Side-chain substitutions in a minibinder against a thioredoxin-related protein

The site on this thioredoxin-related protein from Bacteroidota posed a problem of mixed chemistry. A binder had to accommodate both a helical surface, where glutamates lay among small alanines, and adjoining loops bearing arginines, amides and aromatic rings.

Target sequence: MKAILLILLLGAYVSASAQQWVSDYDAALQTAAEEDKAVVLVFSGSDWCAPCIKLDRDIWQDASFQERAAKAFVFYRADFPRKKENQLSEALAEKNAQLAERYNQRGAFPLVVVLNPEGEVLGQTGYKKLSPTEYLEILESFVP

Starting binder, 64 residues: DRERKKEELKKAVRDFNFGGDEERNLILKMIEEEENLKKIKLRIRQIAVGKFEFYAKVKKILEA

Co-folded model of the target and the binder:
């Protein structure tokens, strides 16, 4: 009985963790269509871009932000790491480069693009020194 | 010819105004260390985001 209770508690704890980043962009669009949500496409330089790192630490990893944002948004990160040990698979790197050619033509980092499920731009923003609540309100303001 | 294309790429990198030395030096180091032209092309595409004229020249060199 004690071992079963420990297994249930560990399982419940692990199941409470939500994955923020969808691993495939096309799946993110599909999920957004099915769940009547928007997509947040984030262009990031995870190992070189200081404002990208601040945005991740202060906004993306905030538990309250994650819980509230998941009700309206599906998140995809197009990462552009520079260190050799951090390189993505060829397929993922090519996909992220294609996304940048379409949605980040100025080469801004970070860039946060809000899309409808068809991939049309609803709005975009960058790093802002705001609370997680204030930042979420900006993203929500782009959705009709 | 891989070596000729690598030298042409390095010349194009040196001649382009990145607005600073960090991107240029990173790309030059990567070209020296990598032998696979397909991987070089992808790495340049990843580093030089938003530099359309430069990347167009890279594609032309590699596809010639």

All structures were modeled, and the effects on binding are estimates that have not been tested experimentally. Each variant was made from, and compared with, the best design up to that point, termed the reference.

1. With tyrosine in place of Arg45, in binder helix 3, the predicted association deteriorated sharply. Arginine had rested against target Ala97 and formed a salt bridge with target Glu101. The variant could not be placed on the target with confidence, so the loss of charge pairing was only a likely cause. Arg45 was retained.

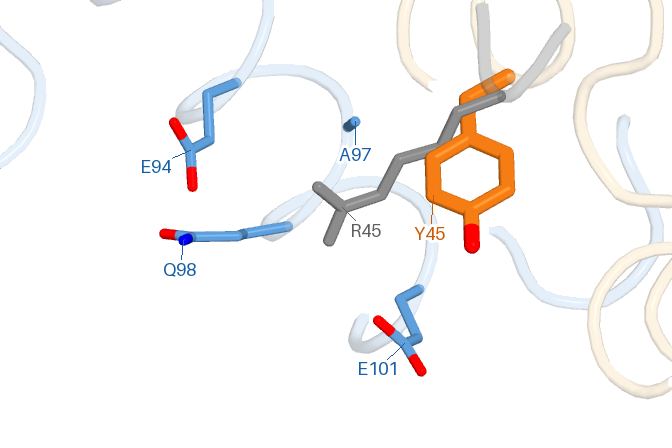
Tyrosine (orange) in place of binder Arg45 (gray), with target Glu94, Ala97, Gln98 and Glu101 (blue). These views use one predicted model apiece and draw its polar contacts as dashes; only those that persist from model to model count as bonds in the text.

2. Once aspartate stood in place of Glu35, in a binder loop, binding was expected to stay about level with the reference. Neither acid made a lasting contact with the target. Binder Arg45 gained a salt bridge to target Glu94 without evident benefit, and the substitution was not kept.

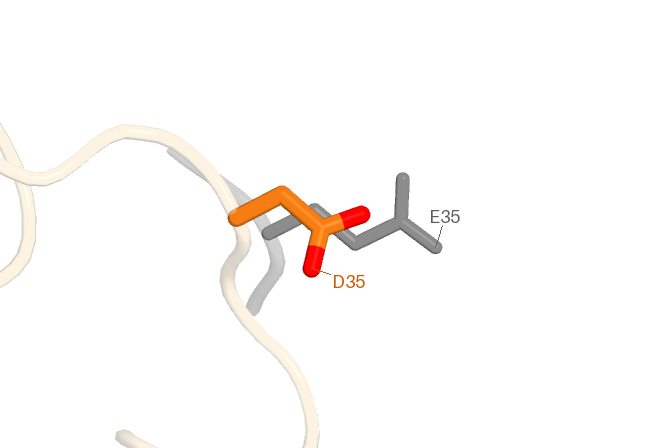
Aspartate in place of binder Glu35, with no target residue near enough to draw.

3. In silico, aspartate in place of Arg43, in binder helix 3, lowered affinity far below that of the reference. Arginine had hydrogen-bonded to the backbone of target Arg82 and to target Gln87, against which it also lay. Aspartate, short and unable to donate such bonds, held none of these contacts. A new salt bridge between binder Arg45 and target Glu94 did not compensate, and Arg43 stayed.

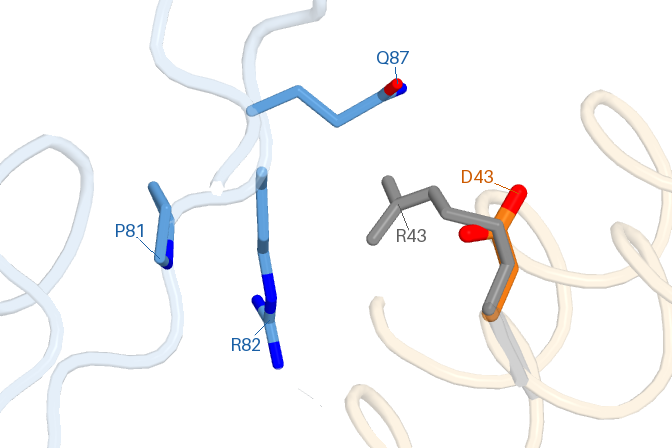
Aspartate in place of binder Arg43, with target Pro81, Arg82 and Gln87.

4. With tryptophan in place of Ile47, in binder helix 3, the modeled association seemed to weaken. Isoleucine had only grazed target Arg82, whereas the indole packed against it, as did binder Glu23. However, binder Leu26 lost its contact with target Arg82, and binder Val49 its contact with target Gly107. The bulky ring may have displaced its neighbors, and it was not adopted.

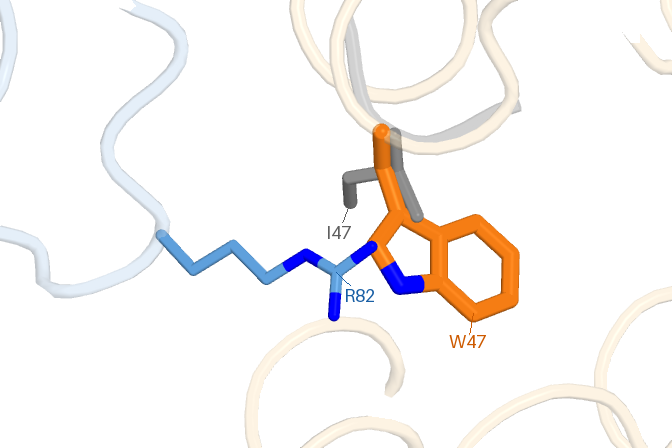
Tryptophan in place of binder Ile47, with target Arg82.

5. Once histidine was put in place of Gly50, in the binder loop after helix 3, binding was expected to fall steeply. Glycine had lightly brushed target Gln105, Arg106 and Gly107, and the variant yielded no reliable binding geometry. The ring plausibly lacked room so near the target loop. The reference was unchanged.

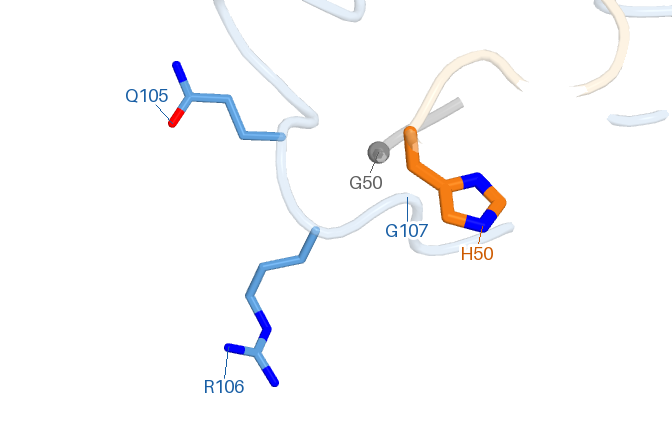
Histidine in place of binder Gly50, with target Gln105, Arg106 and Gly107.

6. Computed affinity with glutamine in place of binder Gly50 declined greatly relative to the reference. The binder's placement was again uncertain. That a flexible amide fared like a ring suggested a need for glycine's small size or backbone freedom, and glycine remained.

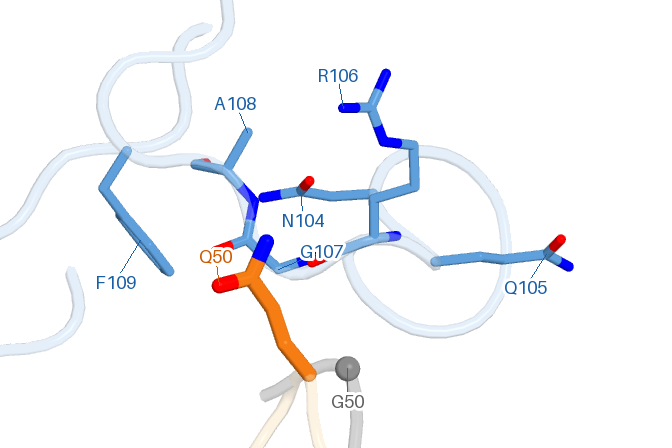
Glutamine in place of binder Gly50, laid onto the earlier design's pose, with target Asn104 through Phe109.

7. With methionine in place of binder Arg43, the predicted association deteriorated. Methionine preserved much of arginine's length but could not donate hydrogen bonds to target Arg82 or Gln87, and it found no stable contact. Length alone appeared insufficient, and the variant was set aside.

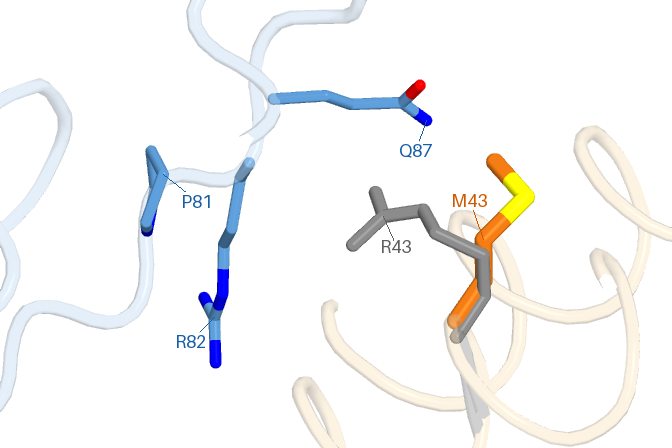
Methionine in place of binder Arg43, with target Pro81, Arg82 and Gln87.

8. Once aspartate was introduced in place of Leu42, in binder helix 3, binding was expected to decrease. Leucine had covered target Glu90, Ala93 and Glu94. Aspartate engaged none of them steadily, and binder Arg43 lost its hydrogen bond to target Gln87. A carboxylate probably packed poorly and was repelled by this acidic surface. Leu42 was kept.

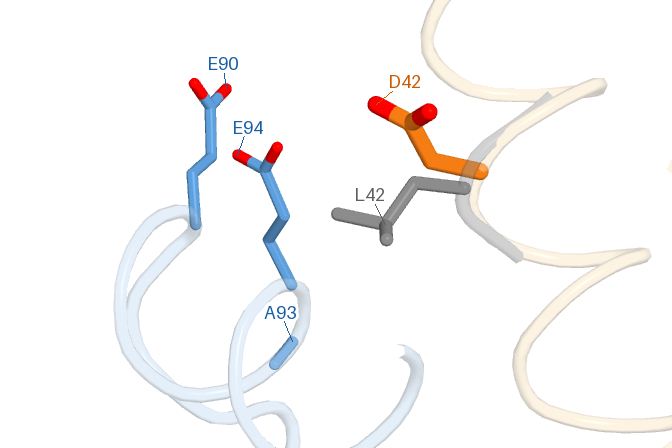
Aspartate in place of binder Leu42, with target Glu90, Ala93 and Glu94.

9. In silico, glutamine in place of binder Arg43 reduced affinity relative to the reference. Although an amide can donate hydrogen bonds, this one only skimmed target Gln87 and reproduced neither of arginine's bonds. It presumably lacked the reach or the charge, and was not carried forward.

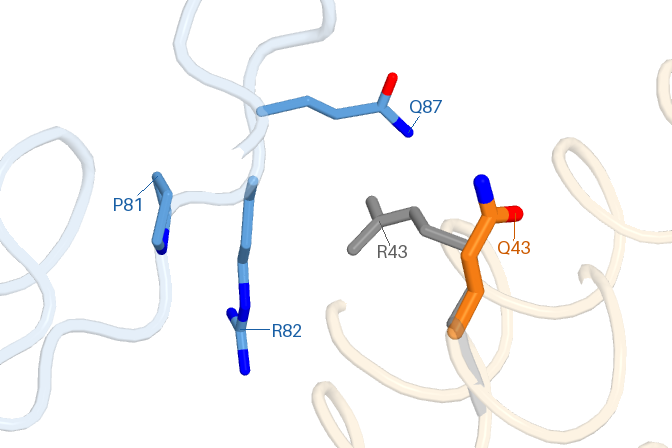
Glutamine in place of binder Arg43, with target Pro81, Arg82 and Gln87.

10. With valine in place of binder Arg43, the modeled association seemed to worsen. The short, nonpolar side chain made no persistent target contact. Target Glu94 gained a salt bridge with binder Arg45 but lost its packing with binder Leu42. The missing hydrogen bonds again offered the simplest explanation, and the reference stood.

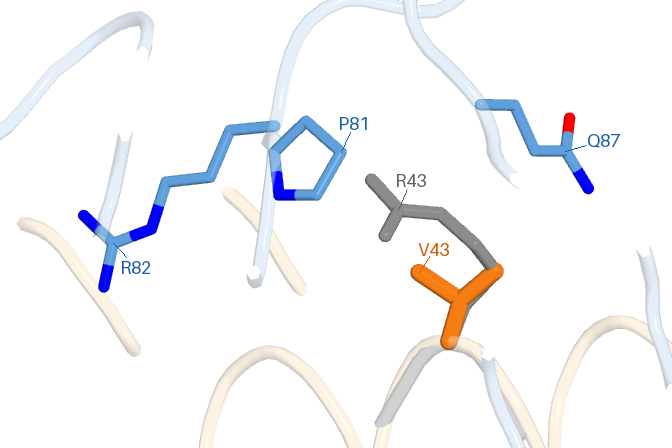
Valine in place of binder Arg43, with target Pro81, Arg82 and Gln87.

11. Once glutamate stood in place of Leu26, in binder helix 2, binding was expected to drop below the reference. Like leucine, glutamate lay against target Arg82, but it formed no salt bridge there, and the existing one from binder Glu23 disappeared. The added acid apparently disturbed that pairing while offering nothing in return. Leu26 was retained.

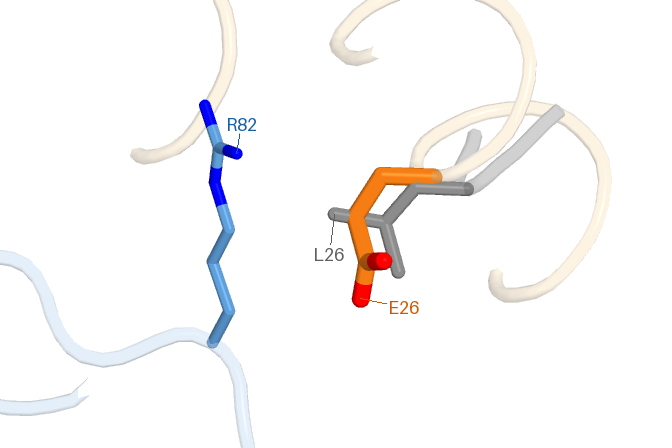
Glutamate in place of binder Leu26, with target Arg82.

12. In silico, affinity with glutamine in place of Phe52, in binder helix 4, improved over the reference. Phenylalanine had leaned on target Gln105, whereas glutamine hydrogen-bonded to that residue's backbone. A directed polar bond probably suited this loop better than an aromatic face. This variant became the reference.

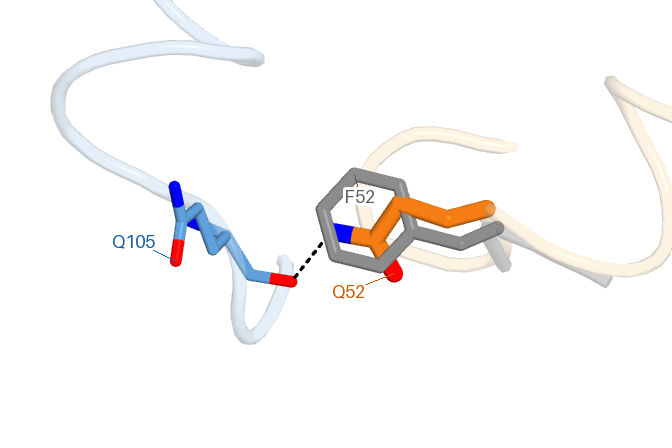
Glutamine in place of binder Phe52, with target Gln105.

13. With aspartate in place of binder Glu35, now alongside Gln52, the predicted association seemed to hold. As before, neither side chain engaged the target consistently, so shortening the acid presumably mattered little. The reference kept Glu35.

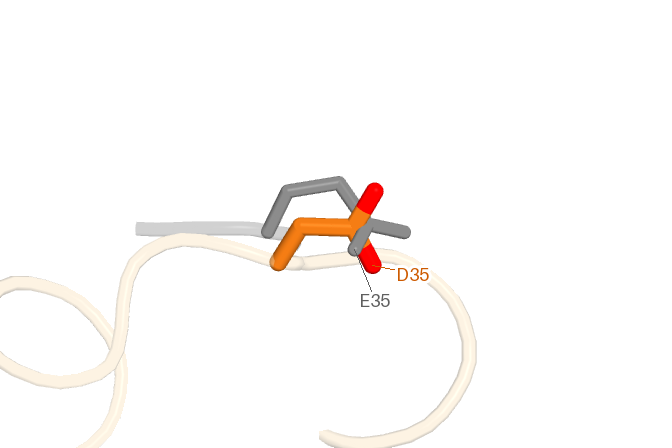
Aspartate in place of binder Glu35, with no target residue close enough to show.

14. Once glutamine was put in place of binder Leu26, binding was expected to decrease markedly. Packing against target Arg82 dwindled to a glancing touch, although binder Val49 gained a contact with target Ala100. Together with the glutamate result, this suggested that polar side chains suited the position poorly, but the contacts did not explain the size of the loss. The variant was dropped.

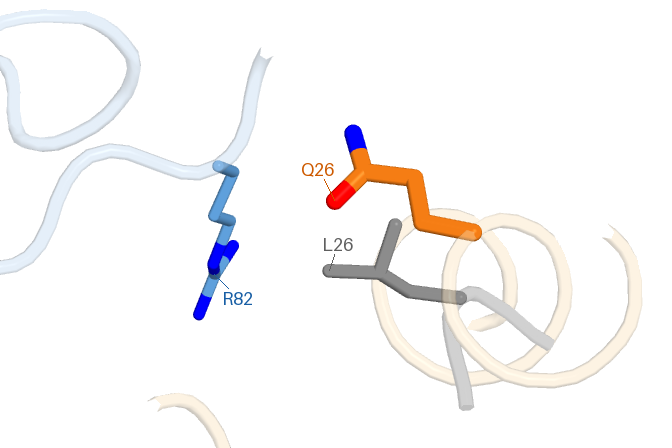
Glutamine in place of binder Leu26, with target Arg82.

15. Computed affinity with asparagine in place of Gln46, in binder helix 3, rose above that of the reference. Glutamine had simply rested on target Ala93. Asparagine, shorter by one methylene, hydrogen-bonded to that alanine's backbone and packed against target Phe80. The shorter chain seemed to position the amide better, and this variant, carrying Asn46 and Gln52, became the reference.

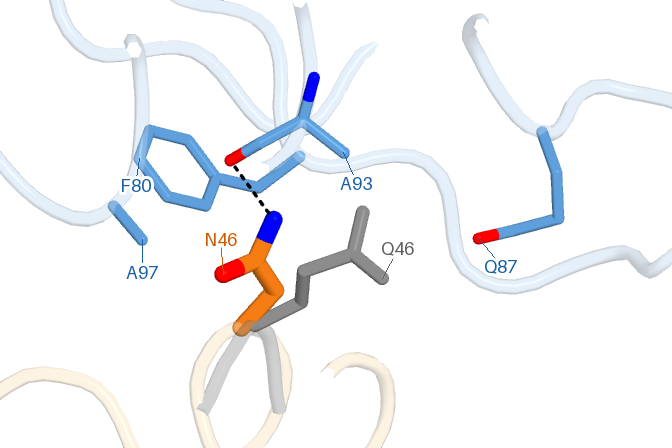
Asparagine in place of binder Gln46, with target Phe80, Gln87, Ala93 and Ala97.

16. With isoleucine in place of binder Leu42, the predicted association weakened. The isomer still met target Glu90 and Glu94 but no longer Ala93. Hydrogen bonds from binder Arg43 to target Gln87 and from binder Asn46 to target Ala93 were lost, as was the contact of binder Val49 with target Gly107. Branching nearer the backbone may have shifted how the helix sat. Leucine stayed.

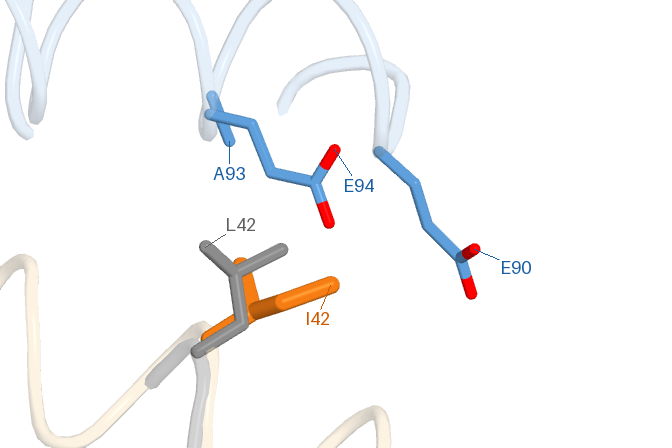
Isoleucine in place of binder Leu42, with target Glu90, Ala93 and Glu94.

17. Once tyrosine was introduced in place of binder Asn46, binding was expected to fall far below the reference. The ring contacted target Phe80, Pro81 and Ala93 but gave up the backbone hydrogen bond. Binder Val49 exchanged target Gly107 for Ala100, and binder Gln52 added packing against target Gln105. The extra contact apparently could not offset the lost bond and added bulk, and Asn46 was retained.

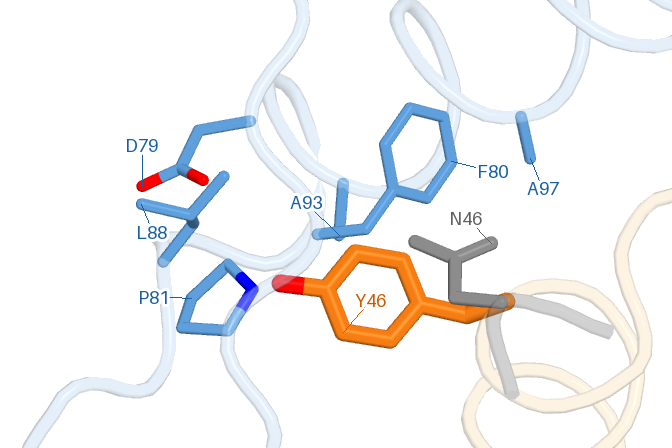
Tyrosine in place of binder Asn46, with target residues including Phe80, Pro81 and Ala93.

18. In silico, alanine in place of binder Leu26 left affinity on par with the reference. Alanine still packed against target Arg82. The salt bridge from binder Glu23 to that arginine was lost, along with the hydrogen bond from binder Arg43 to target Gln87. New contacts may have compensated: target Lys84 hydrogen-bonded to the backbone of binder Glu33 and met binder Arg43, while binder Ile47 settled against target Arg82. The reference was unchanged.

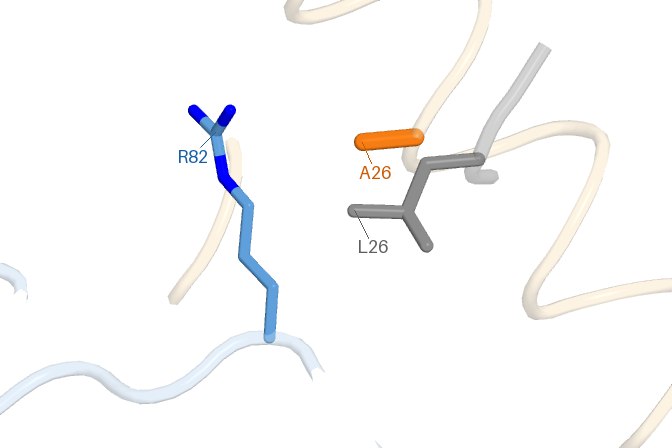
Alanine in place of binder Leu26, with target Arg82.

The best design overall was variant 15, with asparagine in place of Gln46 and glutamine in place of Phe52. It was predicted to bind far better than the starting design, and its interface was modeled with confidence.

Final binder sequence: DRERKKEELKKAVRDFNFGGDEERNLILKMIEEEENLKKIKLRIRNIAVGKQEFYAKVKKILEA

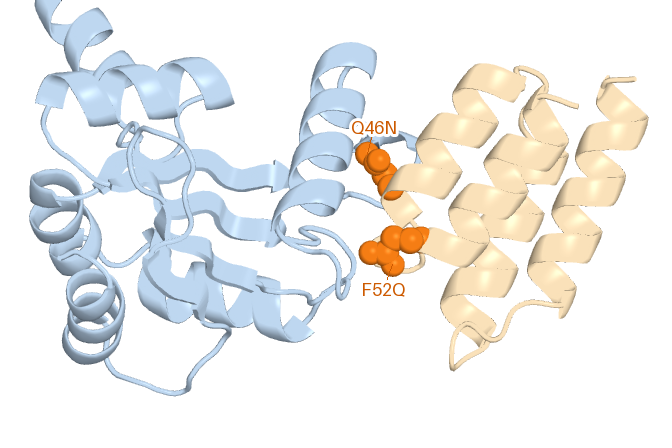
The final complex, with the target in pale blue, the binder in pale orange, and binder Asn46 and Gln52 as orange spheres.

Overall, the predictions favored an interface carried by binder helix 3, with leucine at 42 against target Glu90, Ala93 and Glu94, arginine at 43 bonding to target Arg82 and Gln87, and a short amide at 46 reaching the backbone of target Ala93. They also favored arginine at 45 opposite target Glu101, glycine at 50, glutamine at 52 for the backbone of target Gln105, and nonpolar leucine or alanine at 26 beside target Arg82. Binder Glu23 and Lys38 paired with target Arg82 and Glu90, respectively, and binder Val49 lay on target Phe80, Gly107 and Phe109, although these three binder positions were never varied. The predictions disfavored large aromatic rings at binder positions 45, 46 and 47, polar residues at 26, aspartate or isoleucine at 42, and every tested replacement for Arg43 or Gly50.